# Side-chain swaps in an antibody against a DUF2726 protein

A valine on one strand of the target lies where the antibody's heavy and light chains meet, with proline and aromatic rings gathered around it. The target is a DUF2726 domain-containing protein from Pseudomonadota, and the binder is an antibody Fv. All structures and binding effects here are computed, not measured.

Target sequence: MDFNYRAKRIMTSNEVEFFQRLRRANPGGYVFPQVAFSALLEPSSRNKWAAFKHISQKRVDYAIYNNRLELLCIVELDDRTHHPKKDAVRDAAFASAGIVTLRWQASNKPDETQIRTQLEQFKVI

Starting design: VH: EVQLQQSGPELVKPGASVKMSCKASGYVDNHRLSHWVKQKPGQGLEWIGYINTRSGKTKYNEKFKGKATLTSDKSSSTAYMELSSLASEDSAVYYCARGPAKFLFFYWGQGTLVTVSA VL: NIMMTQSPSSLAVSAGEKVTMSCKSSQSLQFPNSLDNGLAWYQQKPGQSPKLLIYWASTRFSGVPDRFTGSGSGTDFTLTISSVQAEDLAVYYCHQYYSGATFGGGTKLEIK

Computed backbone of the complex, before any changes:
Amino acid sequence: MDFNYRAKRIMTSNEVEFFQRLRRANPGGYVFPQVAFSALLEPSSRNKWAAFKHISQKRVDYAIYNNRLELLCIVELDDRTHHPKKDAVRDAAFASAGIVTLRWQASNKPDETQIRTQLEQFKVI
Amino acid sequence: EVQLQQSGPELVKPGASVKMSCKASGYVDNHRLSHWVKQKPGQGLEWIGYINTRSGKTKYNEKFKGKATLTSDKSSSTAYMELSSLASEDSAVYYCARGPAKFLFFYWGQGTLVTVSA
Amino acid sequence: NIMMTQSPSSLAVSAGEKVTMSCKSSQSLQFPNSLDNGLAWYQQKPGQSPKLLIYWASTRFSGVPDRFTGSGSGTDFTLTISSVQAEDLAVYYCHQYYSGATFGGGTKLEIK
């Protein structure tokens, strides 16, 4: 049986608009949307198979990098249907690798200046 | 996993200087600020300053300017703090710390005890 | 210069009891249009270095038991231990990282 596919957009219109805010707030750096967990994390614990399964098929909304392609933080733009317990598990997985998640609400997005102020927490010269 | 290993305890006389070290292993690229924190016996925590271990750039708490000097050695992943003109109020445990944000500390060293005694 | 005030300075409870401790800042630690507050909680057991428990006011660090809960925003923050265990004997420090680094004076927790 052959499977058929159709193209889809990488981001919603709201996510594209926020992507542009993130880009303007991070001059000289990079913003990558829809990055797989497995591109950012690898297991270091005893149960590597379970750890791979835990991060399988998961994506972050945005990954923020400096001009040297060093990861600054993860950004999540939450809608009203987010799951707080799942968020805590995701954030803890990144924190175990020394990576912090910034989380904003889609219904109350920060402007460029507000994003830049918070990103300064991660920018070292 | 990032680990911060500090040099051993120091017993020194008033007016002397001491230099302690903090070596990082399991390094994460964007954790480049090595912070130092003072804790006097039975007292709280006080931020001293940081050094950017890539650029060598420093920032100090104004209270510790002239007291503390931060340096680093890129090749050994080691940060150093020198305390000068030691007095009894400098007797403390000194910690190094690092994290993913400028002032958020995910990892702490075990501490270096400095005792200033005549 | 953000000042951090913790209360109480010490308390003693029996194992299994709920503990609540307070941290207050002289300025808001909440980023504009953000749920994030630049506040962390550290645990320091006797003879040990501090260990991170909570950051962004309410996010548990990796490996921290779920009996530890951080809450609050702006200038008023709380650390709660829902069922204290003997191993929780420590001094607990709050720490603002909104602008520079300032620690609270600590709350010493003893187990009866």

H: and L: mark the binder's heavy and light chains, and target residues have no prefix. Numbering runs sequentially along each chain. Each variant is compared with the baseline, the best design so far.

## H:N30T, L:N33G and L:F61Y

Should I expect these swaps to leave binding intact, or change it?

Prediction: Change it, for the better. In CDR-H1, H:Thr30 rests against Glu70, where asparagine hydrogen-bonded to the Leu71 backbone. In CDR-L1, L:Gly33 gives up packing against Pro110 and Gln114 and only grazes the target. L:Tyr61 keeps phenylalanine's contact with Ala95. The contacts do not explain the gain, and no single swap can take credit. All three enter the baseline.

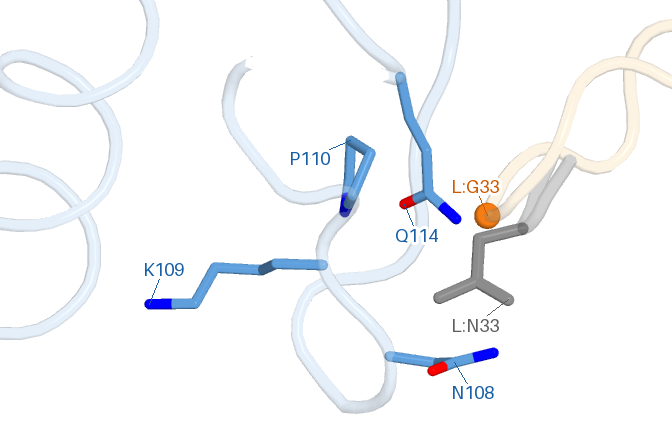
L:N33G beside Asn108, Lys109, Pro110 and Gln114, with the old side chain gray, the new residue orange and the target blue. In every panel, a dashed line is a polar contact in that particular model; the description keeps to bonds found in a majority of the models.

## H:T30N, H:F103Y and L:G33N

Tell me whether this variant gains or loses predicted affinity.

Prediction: It loses affinity. H:Asn30 drops threonine's contact with Glu70, while L:Asn33 engages Gln114. Neither ring at H:103 holds a steady contact, and L:Trp56 parts from Phe122. Lost packing may outweigh the new contact. The baseline stays.

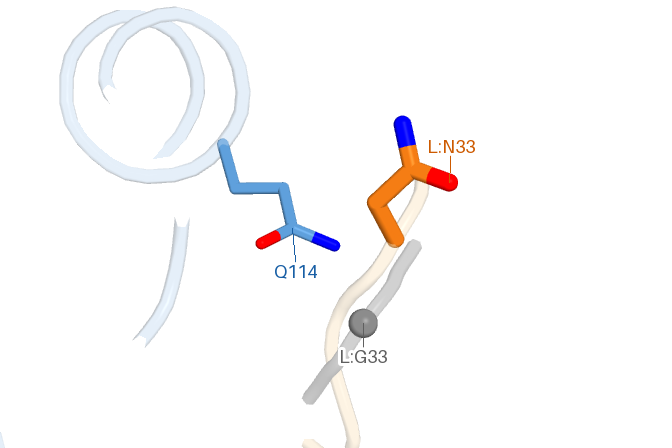
L:G33N near Gln114, with the old binder laid onto the new pose.

## L:F31L

Is modelled binding worse or better with L:F31L?

Prediction: Worse. L:Phe31 in CDR-L1 lies across Gln118 and Gln121 on a target helix, whereas leucine retains only Gln118. Neighbouring binder residues gain backbone hydrogen bonds, but these apparently cannot replace a flat ring spanning both glutamines. Phenylalanine is kept.

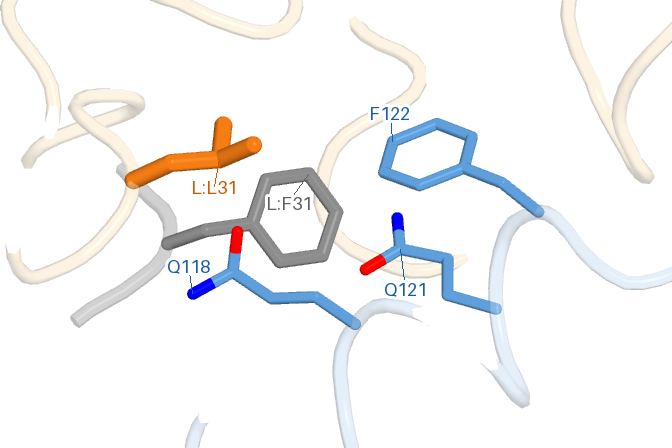
L:F31L beside Gln118, Gln121 and Phe122.

## H:L33F, H:Y107W and L:P32R

With these swaps, is computed binding tightened or loosened?

Prediction: Greatly loosened, by the look of it. Each larger side chain adds packing: H:Phe33 reaches Lys123 as well as Val124, while H:Trp107 and L:Arg32 firm up faint contacts with Gly98 and Gln114, respectively. However, L:Tyr55 loses Val100 and L:Trp56 loses Phe122. Extra bulk at the rim may unseat the hydrophobic centre. None is kept.

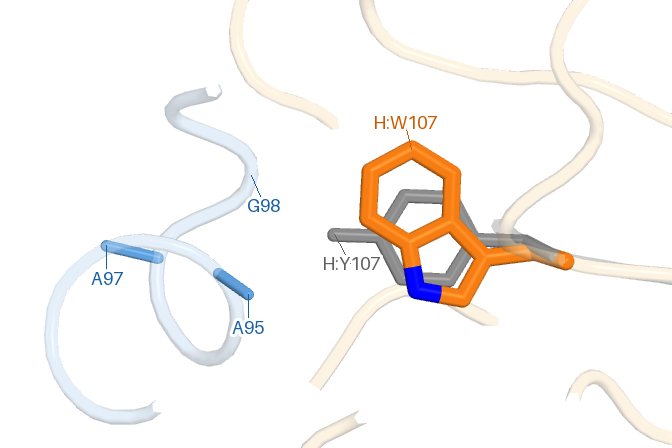
H:Y107W beside Ala95, Ala97 and Gly98.

## H:P100S

Should I expect H:P100S to preserve binding, or change it?

Prediction: Change it, for the worse. H:Pro100 in CDR-H3 sits against the target's Val100. Serine trades that contact for a hydrogen bond to the Gly98 backbone. Proline's compact nonpolar ring, which also restrains the loop, is probably worth more than that bond. Proline stays.

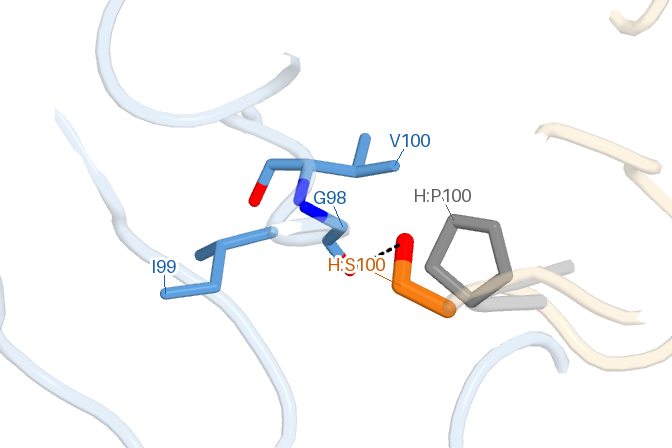
H:P100S beside Gly98, Ile99 and Val100.

## L:D36N

Does the L:D36N variant gain or lose predicted affinity?

Prediction: It gains affinity. Aspartate and asparagine at this CDR-L1 position both just brush Leu102, Arg103 and Gln118, so the contacts offer no explanation. The swap removes a charge while keeping the shape, and a neutral amide may be easier to shield from water. L:Asn36 joins the baseline.

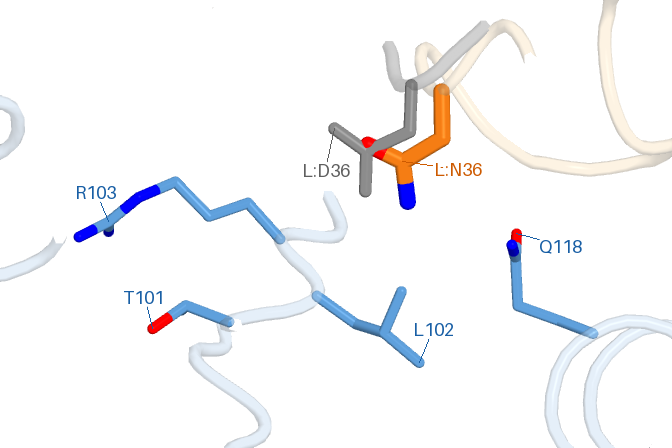
L:D36N beside Thr101, Leu102, Arg103 and Gln118.

## H:L104V

Is predicted binding worse or better with H:L104V?

Prediction: Worse. H:Leu104 in CDR-H3 skims Val100, and the shorter valine has no lasting contact. L:Leu35 also loses Gln105, and L:Trp56 loses its hydrogen bond to the Thr101 backbone. Leucine may help position the light chain, and it is retained.

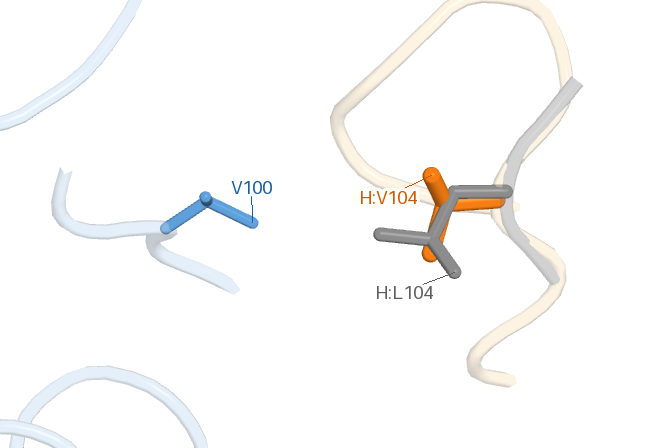
H:L104V near Val100.

## H:D29I and H:A101L

With this pair, is modelled binding tightened or loosened?

Prediction: Tightened, it seems. H:Ile29 makes no steady contact but removes a negative charge beside Glu70. H:Leu101 meets Gln121 and Phe122, as alanine did, with more nonpolar surface. H:Arg32 moves away from the like-charged Arg68 and gains a backbone hydrogen bond with Val124, while L:Asn36 bonds to Gln118. Less repulsion, fuller packing or both could be responsible. Both swaps enter the baseline.

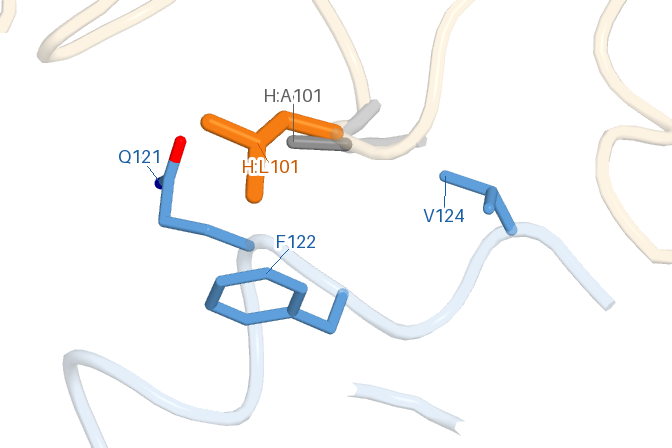
H:A101L beside Gln121, Phe122 and Val124.

## L:F31V, L:Y55N and L:Y61T

Should I expect these swaps to leave binding as it is, or change it?

Prediction: Change it, much for the worse. L:Val31 keeps Gln118 and reaches Trp104 but loses Gln121. The framework residue L:Asn55 gives up Val100, and L:Thr61 in CDR-L2 gives up Ala95. Small side chains probably cannot cover the surface these rings did, though their separate costs are unknown. The baseline stands.

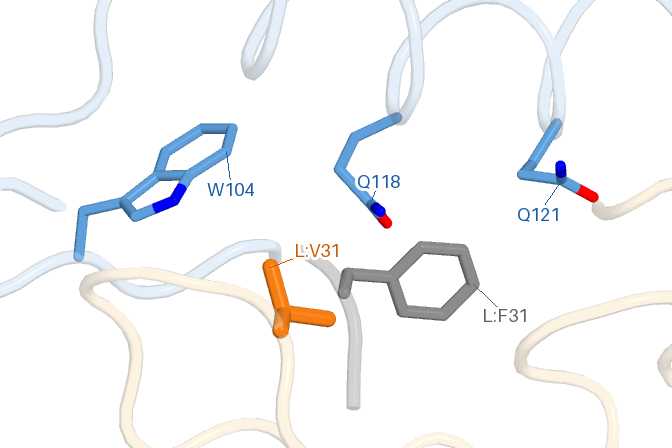
L:F31V beside Trp104, Gln118 and Gln121.

## H:R32Q and H:Y107W

Tell me whether this pair raises or lowers computed affinity.

Prediction: Neither; affinity is about the same. H:Gln32 leans on Val124 but lacks arginine's backbone bond there and its salt bridge with Glu70. H:Arg54 now pairs with Glu70, which may compensate. H:Trp107 settles against Gly98, which tyrosine only grazed. Neither swap is adopted.

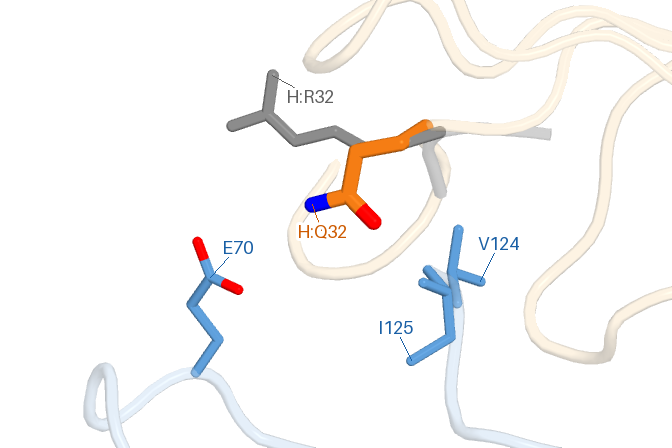
H:R32Q beside Glu70, Val124 and Ile125.

## H:P100I

Is binding expected to be worse or better with H:P100I?

Prediction: Far worse. Isoleucine keeps the Val100 contact and adds Gly98, but H:Phe106 loses Ala95 and L:Ser62 loses Ala92. Together with the serine result, this suggests that proline's shape and rigidity matter more than hydrophobicity alone. Proline remains.

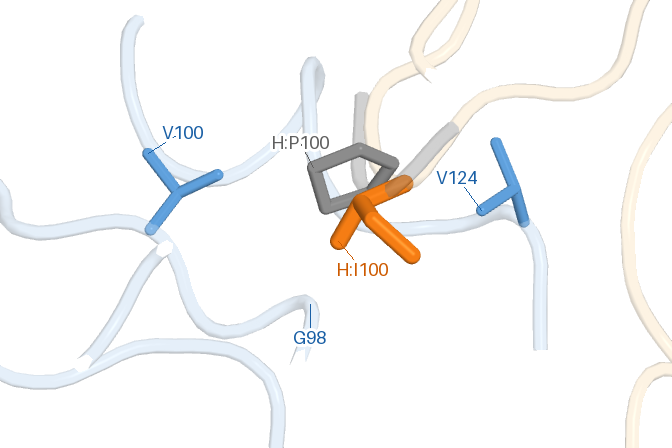
H:P100I beside Gly98, Val100 and Val124.

## H:T30N, L:G33N and L:N36D

With these swaps, is predicted binding tightened or loosened?

Prediction: Loosened, and by a lot. Where threonine and glycine made only glancing contact, H:Asn30 hydrogen-bonds to the Phe122 backbone and L:Asn33 to Gln114. L:Asp36 keeps the Gln118 bond, while H:Arg32 loses its backbone bond with Val124. The restored charge at L:36 plausibly contributes, given the earlier single swap. The baseline is unchanged.

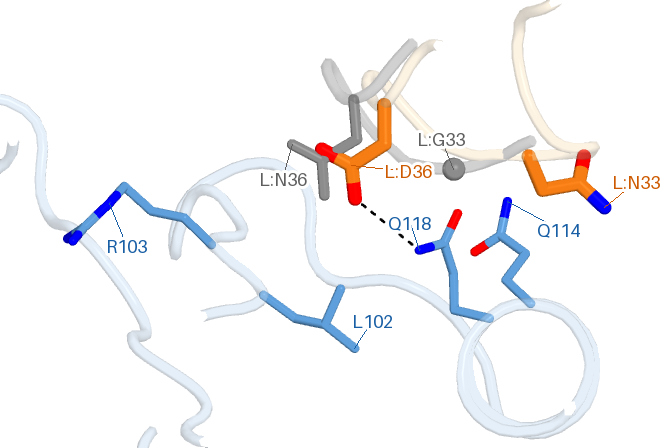
L:G33N and L:N36D with Leu102, Arg103, Gln114 and Gln118.

## H:F106Y, H:Y107S and L:N36K

Should I expect this combination to leave binding intact, or change it?

Prediction: Change it, sharply for the worse. H:Phe106 in CDR-H3 covers Ala95, Gly98 and Val100, whereas tyrosine holds only Gly98. H:Ser107 falls out of contact, and L:Lys36 loses the Gln118 bond. A hydroxyl may suit the nonpolar patch poorly, as may a positive charge near Arg103, but these effects cannot be separated. None is carried forward.

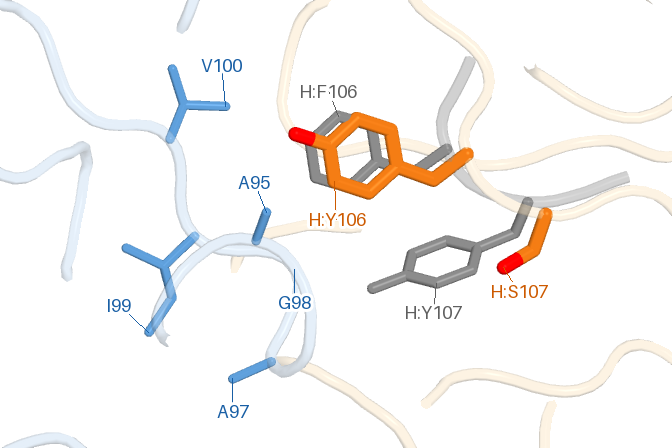
H:F106Y and H:Y107S beside Ala95, Ala97, Gly98, Ile99 and Val100.

## H:T30N and L:G33N

Does this variant gain or lose modelled affinity?

Prediction: It loses affinity. In place of faint contacts, H:Asn30 hydrogen-bonds to the Leu71 backbone, and L:Asn33 to Asn108, Gln114 and the Lys109 backbone. Meanwhile, H:Arg54 loses Ile125 and L:Ser62 loses Ala92. The new bonds may not repay the cost of displacing water and shifting the fit. The loss is smaller than with L:N36D included, again favouring L:Asn36. The baseline holds.

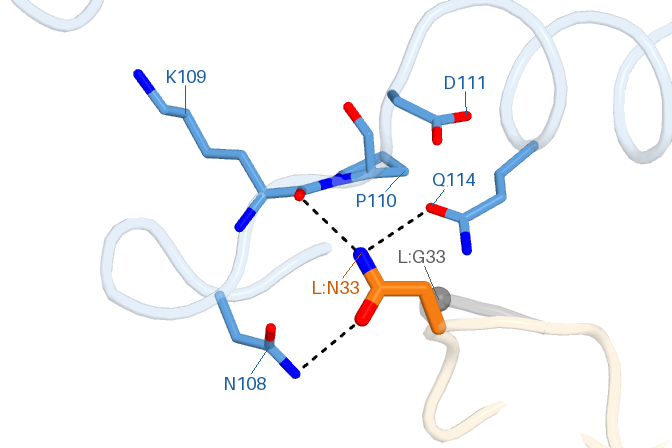
L:G33N beside Asn108, Lys109, Pro110, Asp111 and Gln114.

## The resulting design

The best design carries H:D29I, H:N30T, H:A101L, L:N33G, L:D36N and L:F61Y. It is predicted to bind far better than the start, and its interface is modelled with confidence.

Final design: VH: EVQLQQSGPELVKPGASVKMSCKASGYVITHRLSHWVKQKPGQGLEWIGYINTRSGKTKYNEKFKGKATLTSDKSSSTAYMELSSLASEDSAVYYCARGPLKFLFFYWGQGTLVTVSA VL: NIMMTQSPSSLAVSAGEKVTMSCKSSQSLQFPGSLNNGLAWYQQKPGQSPKLLIYWASTRYSGVPDRFTGSGSGTDFTLTISSVQAEDLAVYYCHQYYSGATFGGGTKLEIK

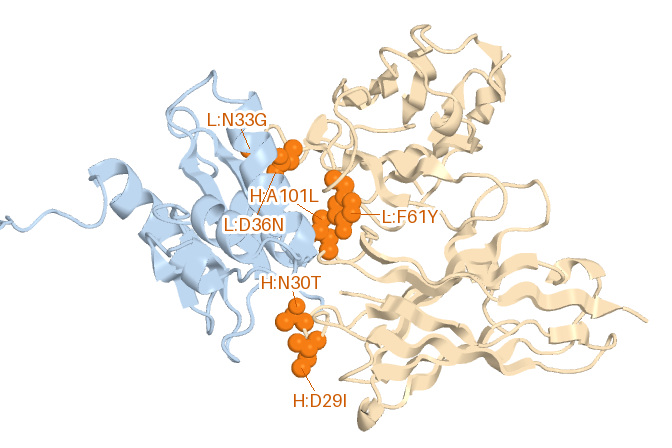
The whole complex, with the target pale blue, the binder pale orange and the changed side chains as orange spheres.

## What this target wants

The predictions favour a closely fitted nonpolar cover over Ala95, Gly98, Val100 and Leu102. It comes from H:Pro100 and the aromatic H:Phe106, L:Tyr55, L:Trp56 and L:Tyr61, with H:Leu104 as a likely support. Along the helix bearing Gln118, Gln121 and Phe122, they favour a ring at L:31 and a neutral amide at L:36.

Leucine at H:101 is favoured together with an uncharged H:29 near Glu70, and threonine at H:30 together with glycine at L:33, though neither pair is tested apart. H:Lys102, H:Arg32 and H:Arg54 hydrogen-bond to the target's C-terminal backbone, and either arginine seems able to partner Glu70.

The predictions argue against replacing H:Pro100, shortening H:Leu104, stripping the light chain's rings, placing a charge at L:36 or enlarging several rim residues at once. Extra hydrogen bonds alone are a poor guide to predicted affinity here, so check what packing a swap gives up to make them.